# Mutating an antibody Fv against a Bosea DUF6894 protein

The target is a DUF6894 domain-containing protein from an unclassified Bosea, or possibly one domain of it: MPLYRFAVTDGQHLDRTDAIELSSETVAVKEAHRALAELIADLPNGARAELRISVENETGEAIYQAQLTFRGEAIFAGREKDGETKL

The starting antibody Fv, with its heavy and light chains each numbered sequentially, is: VH: QVQLVQSGAEVKKPGASVKVSCKAFGYRFRLHDIHWVRQAPGQGLEWVGWISPLVDYANYAQKFQGRVTMTRDTSISTAYMELSRLRSDDTAVYYCARKNSSLNAFDIWGQGTMVTVSS VL: DIQMTQSPSSVSASVGDRVTIACRASESIGTYLNWYQQRPGKAPQLLIYAASSLASGVPSRFSGSGSGTDFTLTINSLQPEDFATYYCQQSYSEPLTFGGGTKLEIK

This is the structural model for those sequences.
Amino acid sequence: MPLYRFAVTDGQHLDRTDAIELSSETVAVKEAHRALAELIADLPNGARAELRISVENETGEAIYQAQLTFRGEAIFAGREKDGETKL
Amino acid sequence: QVQLVQSGAEVKKPGASVKVSCKAFGYRFRLHDIHWVRQAPGQGLEWVGWISPLVDYANYAQKFQGRVTMTRDTSISTAYMELSRLRSDDTAVYYCARKNSSLNAFDIWGQGTMVTVSS
Amino acid sequence: DIQMTQSPSSVSASVGDRVTIACRASESIGTYLNWYQQRPGKAPQLLIYAASSLASGVPSRFSGSGSGTDFTLTINSLQPEDFATYYCQQSYSEPLTFGGGTKLEIK
Repeated sequence: MPLYRFAVTDGQHLDRTDAIELSSETVAVKEAHRALAELIADLPNGARAELRISVENETGEAIYQAQLTFRGEAIFAGREKDGETKL
Repeated sequence: QVQLVQSGAEVKKPGASVKVSCKAFGYRFRLHDIHWVRQAPGQGLEWVGWISPLVDYANYAQKFQGRVTMTRDTSISTAYMELSRLRSDDTAVYYCARKNSSLNAFDIWGQGTMVTVSS
Repeated sequence: DIQMTQSPSSVSASVGDRVTIACRASESIGTYLNWYQQRPGKAPQLLIYAASSLASGVPSRFSGSGSGTDFTLTINSLQPEDFATYYCQQSYSEPLTFGGGTKLEIK
């Protein structure tokens, strides 16, 4: 019965899902948390990202928002050269 | 270059299943809904359903409920549509299309996959 | 379900002609109406979204108009590459539905 949309931005790109039928707002918030965490898997090594997801109700009003700031860094990845290796 | 590339043509017997793949290139696959649309030979376009790669949720046209399953594998940027208990009137070209939420329209289409169901 | 009715089902025309294609929704869909062009043997391509907005790269000889239930696609000064089938599609509610198509043929 209840319909929700999920809007995601990484500061450069914004997109929304079509309406998704979920049993409750509590379930929609859990899905938003899962989706936000899974977006980390799309990031390259050494990435820095600020990811934001909003849960919207049927009228397009945001009812929940979450943000995740990610910073990754390689330990010893910068095998500096002797002219041969680059990151 | 943004594009969707689909698996090759399939020939199936009635009662079988077919699974069509749709691989995305040039954009962040998880961020855009994928819709499936089919076209029987000489006929118009018919909406089958859609999947959100973001939350792994799919919804289907009532006509296909119980026979279609849409899935995705985000590690290879690929959406799938599987249609079971095939019959001759399922013979069609099956397209995947990216939904652009800003436009509320299908802005990128795969090349289509011909599925032929014959005895 | 929202039914989309296109007319005519086919039209013959010459290069340089102006062609108008109609699309009618069975209930109001506001401006949530898209147009697609499909050349023989090819996938559809987005032509018009939101009833009247041209998609990226679409020539200005194409235009769309309408709201509510009655919509029109107009092609001014037809070119050889415009001979194709055109579909309207409502994006207002699921199930998403398409018009039956209009085949534009060279005369």

All structures and outcomes here are computed predictions, and none has been checked by experiment.

1. The first mutation is heavy S101N in CDR-H3, where serine hydrogen-bonds to target D15 and the R16 backbone, and rests against R16. The binder's predicted grip stays about as it was. Asparagine keeps the R16 contacts but loses the bonds to D15, while the heavy V55 backbone gains a hydrogen bond to target R34. These changes may offset each other, and the starting design remains the parent.

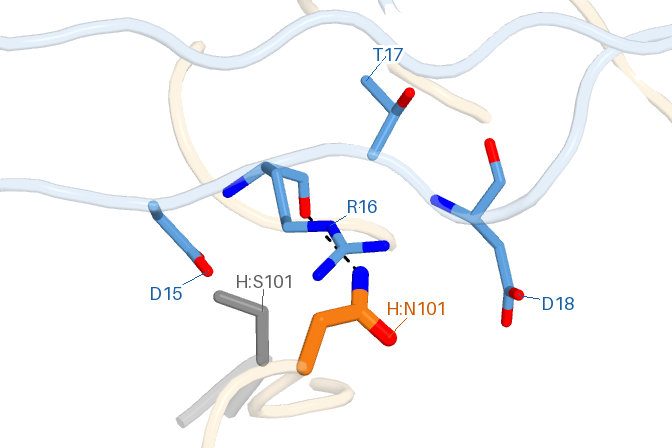
Heavy S101N, with the old side chain in gray, the new one in orange, and target D15, R16, T17 and D18 in blue. Only one of the repeated predictions is pictured each time, with dashes for its possible hydrogen bonds; the text counts only contacts that most of the models share.

2. Heavy S52N changes a CDR-H2 serine that only grazes target T17 and I20. The substitution reduces predicted affinity and is dropped. The variant cannot be placed reliably on the target, so it is only a guess that asparagine needs more room than the site offers.

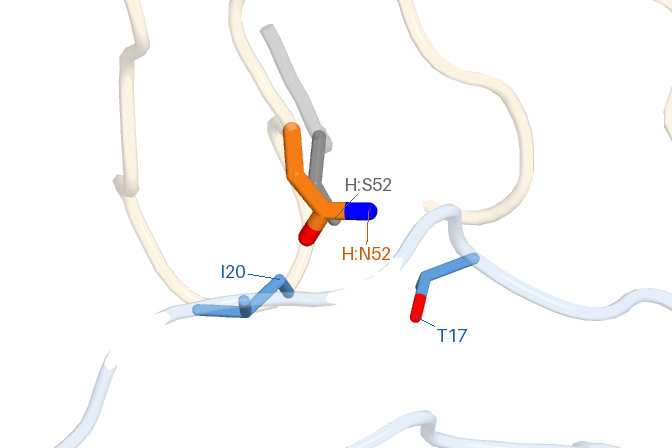
Heavy S52N beside target T17 and I20.

3. Heavy S101K puts a long, positive lysine in place of the serine bonded to target D15 and R16. This probably leaves the Fv binding far less tightly, so serine stays. There is no dependable structure to inspect, but lysine may be too long to fit against this target strand.

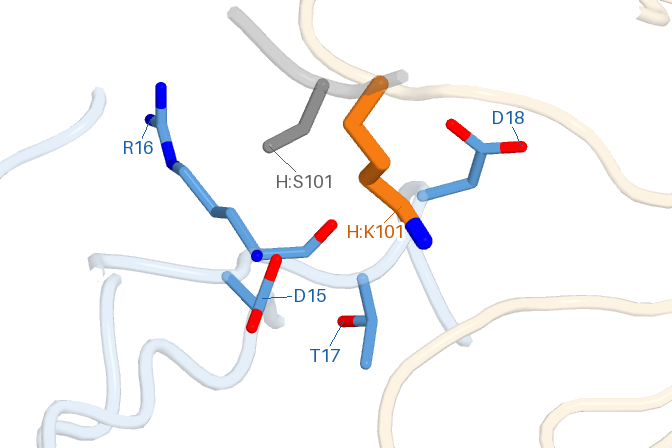
Heavy S101K with target D15, R16, T17 and D18.

4. Next along CDR-H3, heavy S102N replaces a serine that brushes target L14. With it in place, the binder roughly matches the parent in predicted binding, and the mutation is not kept. Asparagine makes the same faint contact, suggesting that this position contributes little.

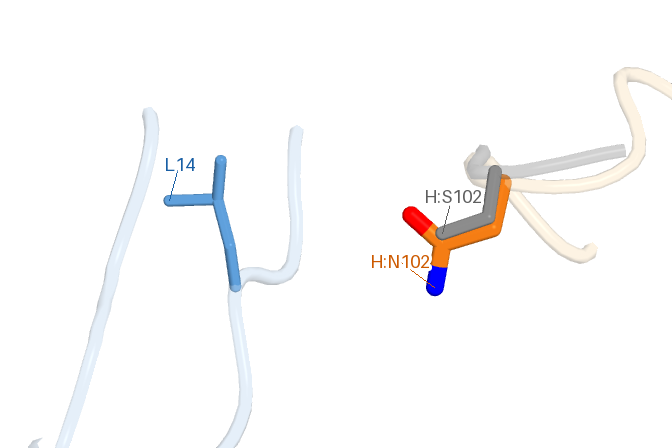
Heavy S102N next to target L14.

5. Heavy V55R swaps the CDR-H2 valine lying against target F6 for arginine. Compared with the parent, its modelled binding is judged far worse. How this variant would sit is uncertain, but a long, charged side chain is likely a poor substitute for a compact, nonpolar one beside an aromatic ring.

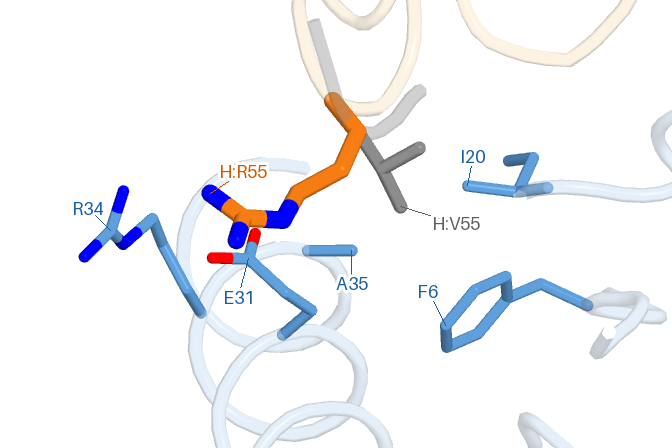
Heavy V55R, superimposed on the parent's pose, with target F6, I20, E31, R34 and A35.

6. The binder is altered by heavy R30Q in CDR-H1, where arginine forms salt bridges with target E38 and D42, bonds to the E38 backbone, and leans on E38 and L39. Its predicted grip tightens, and this variant becomes the parent. Glutamine keeps only the L39 contact. Elsewhere, heavy T74 gains a hydrogen bond to target E38, and heavy H35 loses one to D18. The contacts do not readily explain the gain, though salt bridges can be worth little once the cost of shedding water is paid.

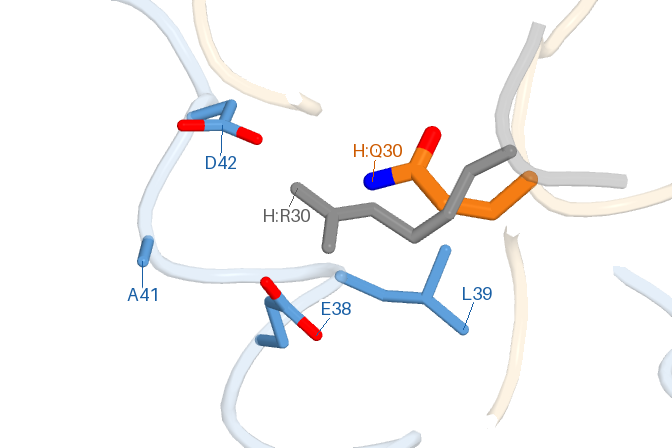
Heavy R30Q with target E38, L39, A41 and D42.

7. Light E94R reverses the charge of a CDR-L3 glutamate lying close to target D18, which is also negative. The substitution enhances predicted affinity and is carried forward. Arginine forms a salt bridge with D18 and a hydrogen bond to the target's A19 backbone. Heavy K99 gives up its own bridge to D18, while heavy Y57 gains a hydrogen bond to target E21. Since D18 simply changes partners, relief of the repulsion may be the main benefit.

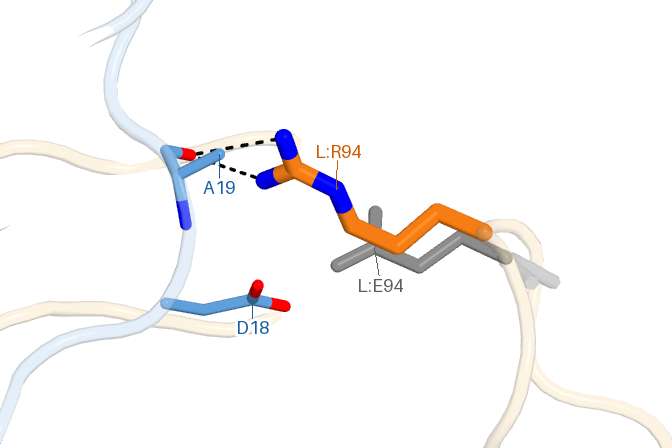
Light E94R beside target D18 and A19.

8. Heavy L31W enlarges a CDR-H1 leucine that, in the current parent, touches target V8. The Fv probably binds about as tightly as before, so the parent stands. Tryptophan spreads over target V8, T9, D10, H13, D15 and L51, and heavy R28 gains a salt bridge to D10. However, heavy R28, Y57 and T74 lose hydrogen bonds to the target's L39 backbone, E21 and E38, respectively. Accommodating the large ring system may cost as much as it earns.

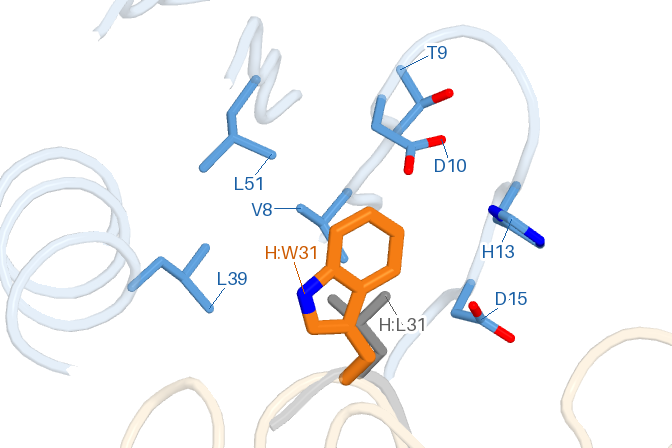
Heavy L31W among target V8, T9, D10, H13, D15, L39 and L51.

9. Heavy L54I moves the branch point of a CDR-H2 leucine nestled among target V8, T17, A35 and L39. With isoleucine in place, the binder is predicted to underperform the parent. The T17 contact disappears while the others remain. Leucine's shape seems better suited to this mostly nonpolar patch between strand and helix.

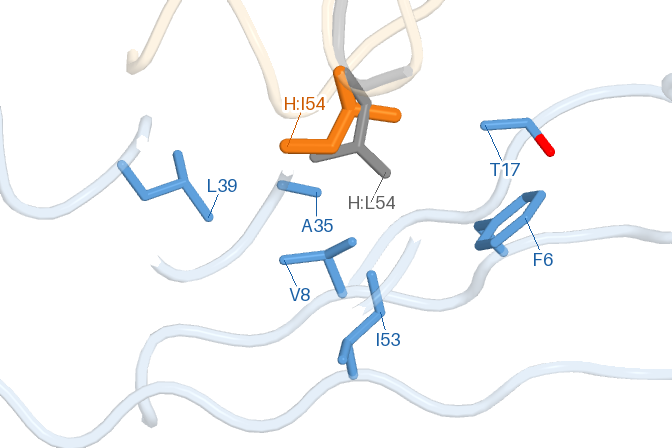
Heavy L54I with target F6, V8, T17, A35, L39 and I53.

10. Heavy S52F puts an aromatic ring where serine skims target T17 and I20. Set against the parent, its computed binding is far worse. No trustworthy pose emerges, but alongside the asparagine result, this suggests a tight space that penalizes added bulk.

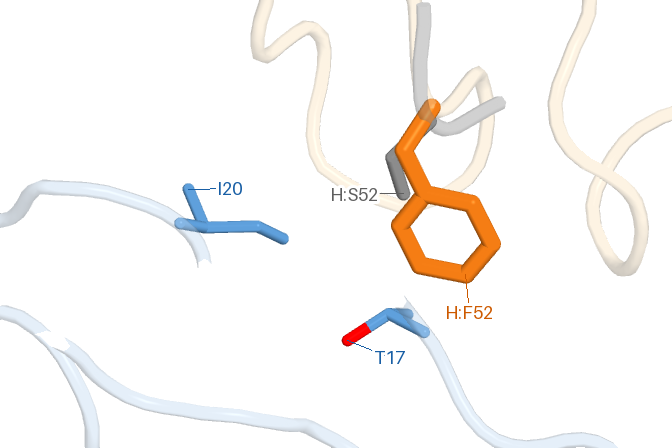
Heavy S52F near target T17 and I20.

11. This step makes heavy S101R, exchanging the serine that bonds to target D15 and R16 for arginine. The predicted grip loosens sharply. Arginine still rests on R16, but loses serine's hydrogen bonds and brings its positive charge near target R5. Heavy D33 loses contact with target T17, heavy T74 loses its bond to E38, and the D18 salt bridge passes from light R94 to heavy K99. Bulk and repulsion may together unsettle the interface.

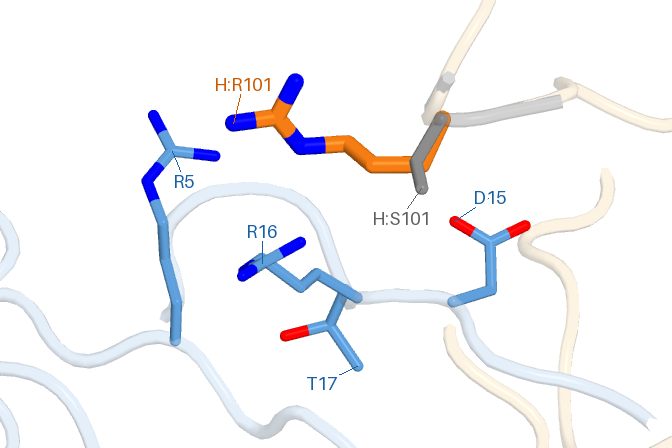
Heavy S101R with target R5, D15, R16 and T17.

12. Heavy S101Y replaces the same serine, beside target D15 and R16, with an uncharged aromatic residue. The substitution greatly reduces predicted affinity. Tyrosine touches R16 and its backbone still bonds to D15, but serine's other hydrogen bonds vanish. Heavy Y57 loses a bond to target E21, and heavy K99 again takes D18 from light R94. With lysine, arginine and tyrosine all faring badly, size looks like the shared problem.

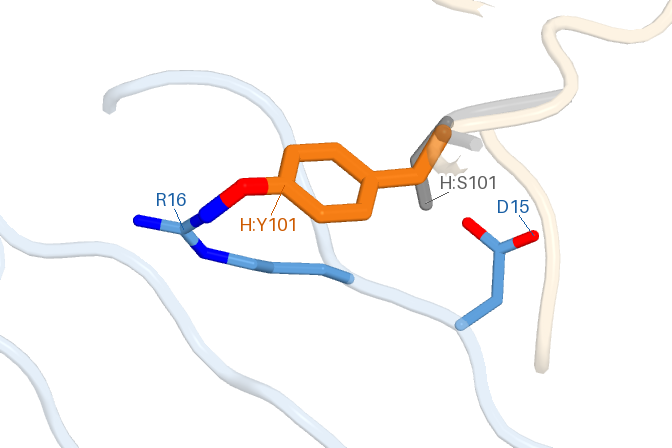
Heavy S101Y alongside target D15 and R16.

13. Heavy Y57V shrinks a CDR-H2 tyrosine that lies across target I20 and E21 and hydrogen-bonds to the backbone and side chain of E21. It is expected to leave the Fv binding far less tightly. Valine retains only the I20 contact, presumably because it lacks the reach and hydroxyl group needed to engage E21.

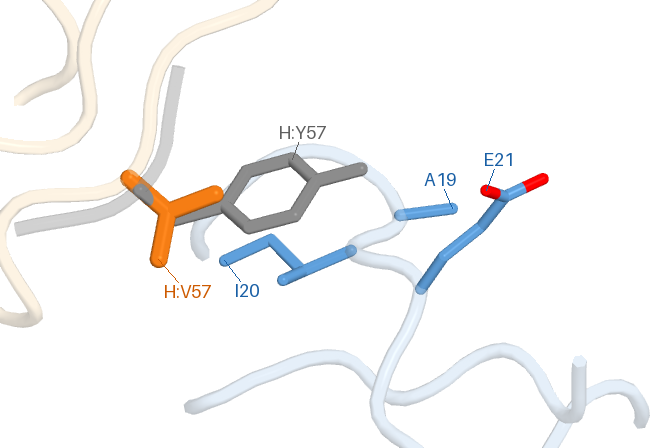
Heavy Y57V with target A19, I20 and E21.

14. Heavy D33G removes the side chain of a CDR-H1 aspartate that sits against target T17 and hydrogen-bonds to the D18 backbone. With glycine there, the binder is predicted to fall far short of the parent. Its pose is unresolved, but glycine cannot supply side-chain contacts and may also make the loop too flexible.

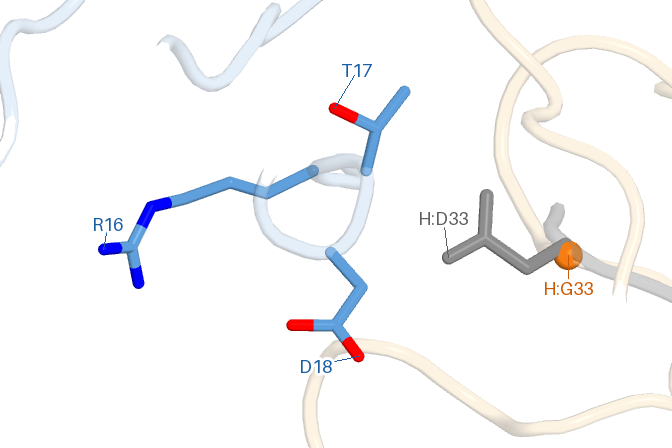
Heavy D33G, superimposed on the parent's pose, with target R16, T17 and D18.

15. Heavy L31F replaces the leucine touching target V8 with phenylalanine. Its modelled binding is judged better than the parent's, and it becomes the new parent. The ring covers target V8, T9, D10, H13 and L39, and the only loss elsewhere is the heavy T74 bond to target E38. Phenylalanine seems to offer broad packing with less disturbance than tryptophan causes.

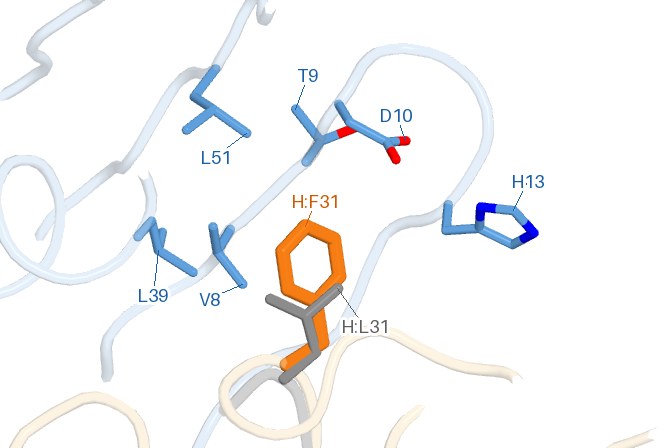
Heavy L31F among target V8, T9, D10, H13, L39 and L51.

16. The new parent is altered by heavy Y57V, at the tyrosine that still lies over target I20 and E21 and hydrogen-bonds to E21. The predicted grip again becomes far looser. This time valine makes no lasting target contact. Heavy F31 shifts from target T9 and H13 to D15, which heavy H32 no longer rests against. Target D18 gains a salt bridge with heavy K99 but also lies near the negative heavy D33. The tyrosine may therefore help position the whole interface.

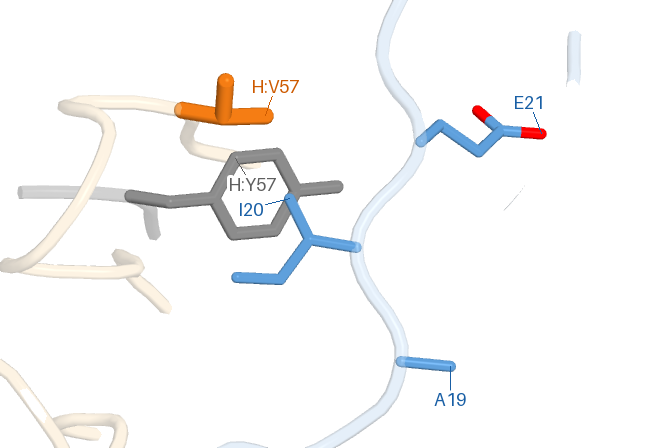
Heavy Y57V beside target A19, I20 and E21.

17. Heavy L54V shortens the leucine that now contacts target V8, T17 and A35. The substitution strongly reduces predicted affinity. Valine reaches only V8, while heavy F31 loses its packing against target L39, as does heavy Y57 against E21. Like isoleucine, valine branches close to the backbone, and its shorter length probably fills the patch even less well.

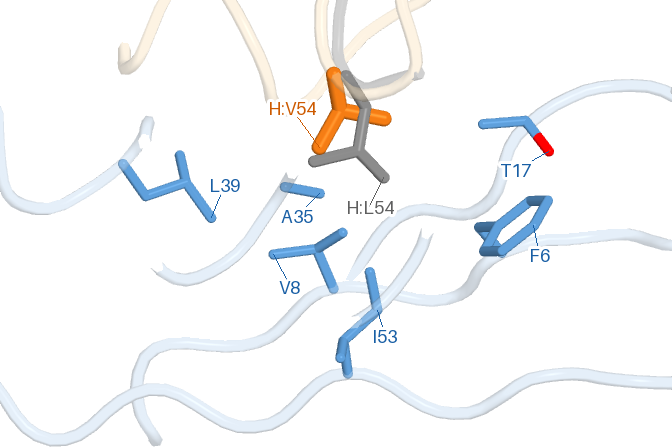
Heavy L54V with target F6, V8, T17, A35, L39 and I53.

18. Light R94L puts a neutral leucine in place of the arginine that pairs with target D18 and bonds to the A19 backbone. The Fv probably binds about as tightly, and the parent keeps arginine. Leucine hardly reaches D18, which supports the idea that removing glutamate in step 7 matters more than adding a salt bridge.

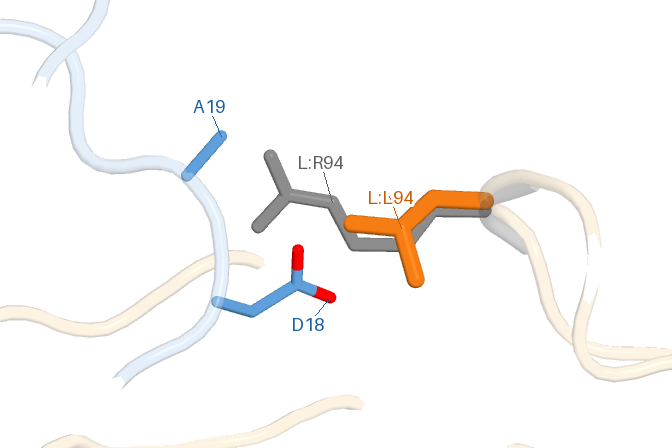
Light R94L next to target D18 and A19.

The best design carries heavy R30Q/L31F and light E94R, and is predicted to bind far better than the starting Fv: VH: QVQLVQSGAEVKKPGASVKVSCKAFGYRFQFHDIHWVRQAPGQGLEWVGWISPLVDYANYAQKFQGRVTMTRDTSISTAYMELSRLRSDDTAVYYCARKNSSLNAFDIWGQGTMVTVSS VL: DIQMTQSPSSVSASVGDRVTIACRASESIGTYLNWYQQRPGKAPQLLIYAASSLASGVPSRFSGSGSGTDFTLTINSLQPEDFATYYCQQSYSRPLTFGGGTKLEIK

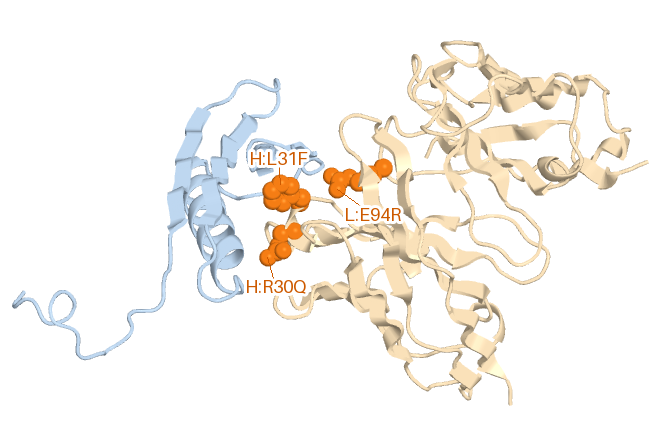
The final complex, with the target in pale blue, the binder in pale orange, and the side chains of heavy Q30, heavy F31 and light R94 as orange spheres.

The predictions favor a binder that fits the target's nonpolar surface closely. That means phenylalanine at heavy 31 over target V8 and its neighbors, leucine at heavy 54 among V8, T17 and A35, and a compact valine at heavy 55 against F6. Heavy 57 needs the reach of tyrosine to hold target I20 and E21.

Along target D15 to D18, they favor short hydrogen-bonding side chains, namely serine at heavy 101 and aspartate at heavy 33, with a small serine nearby at heavy 52. Salt bridges appear less important: glutamine is preferred to arginine at heavy 30, and either arginine or leucine serves at light 94.

The changes and features to avoid, on these predictions, are a negative charge at light 94, bulk at heavy 52 or 101, arginine at heavy 55, isoleucine or valine at heavy 54, and cutting back the side chains at heavy 33 or 57.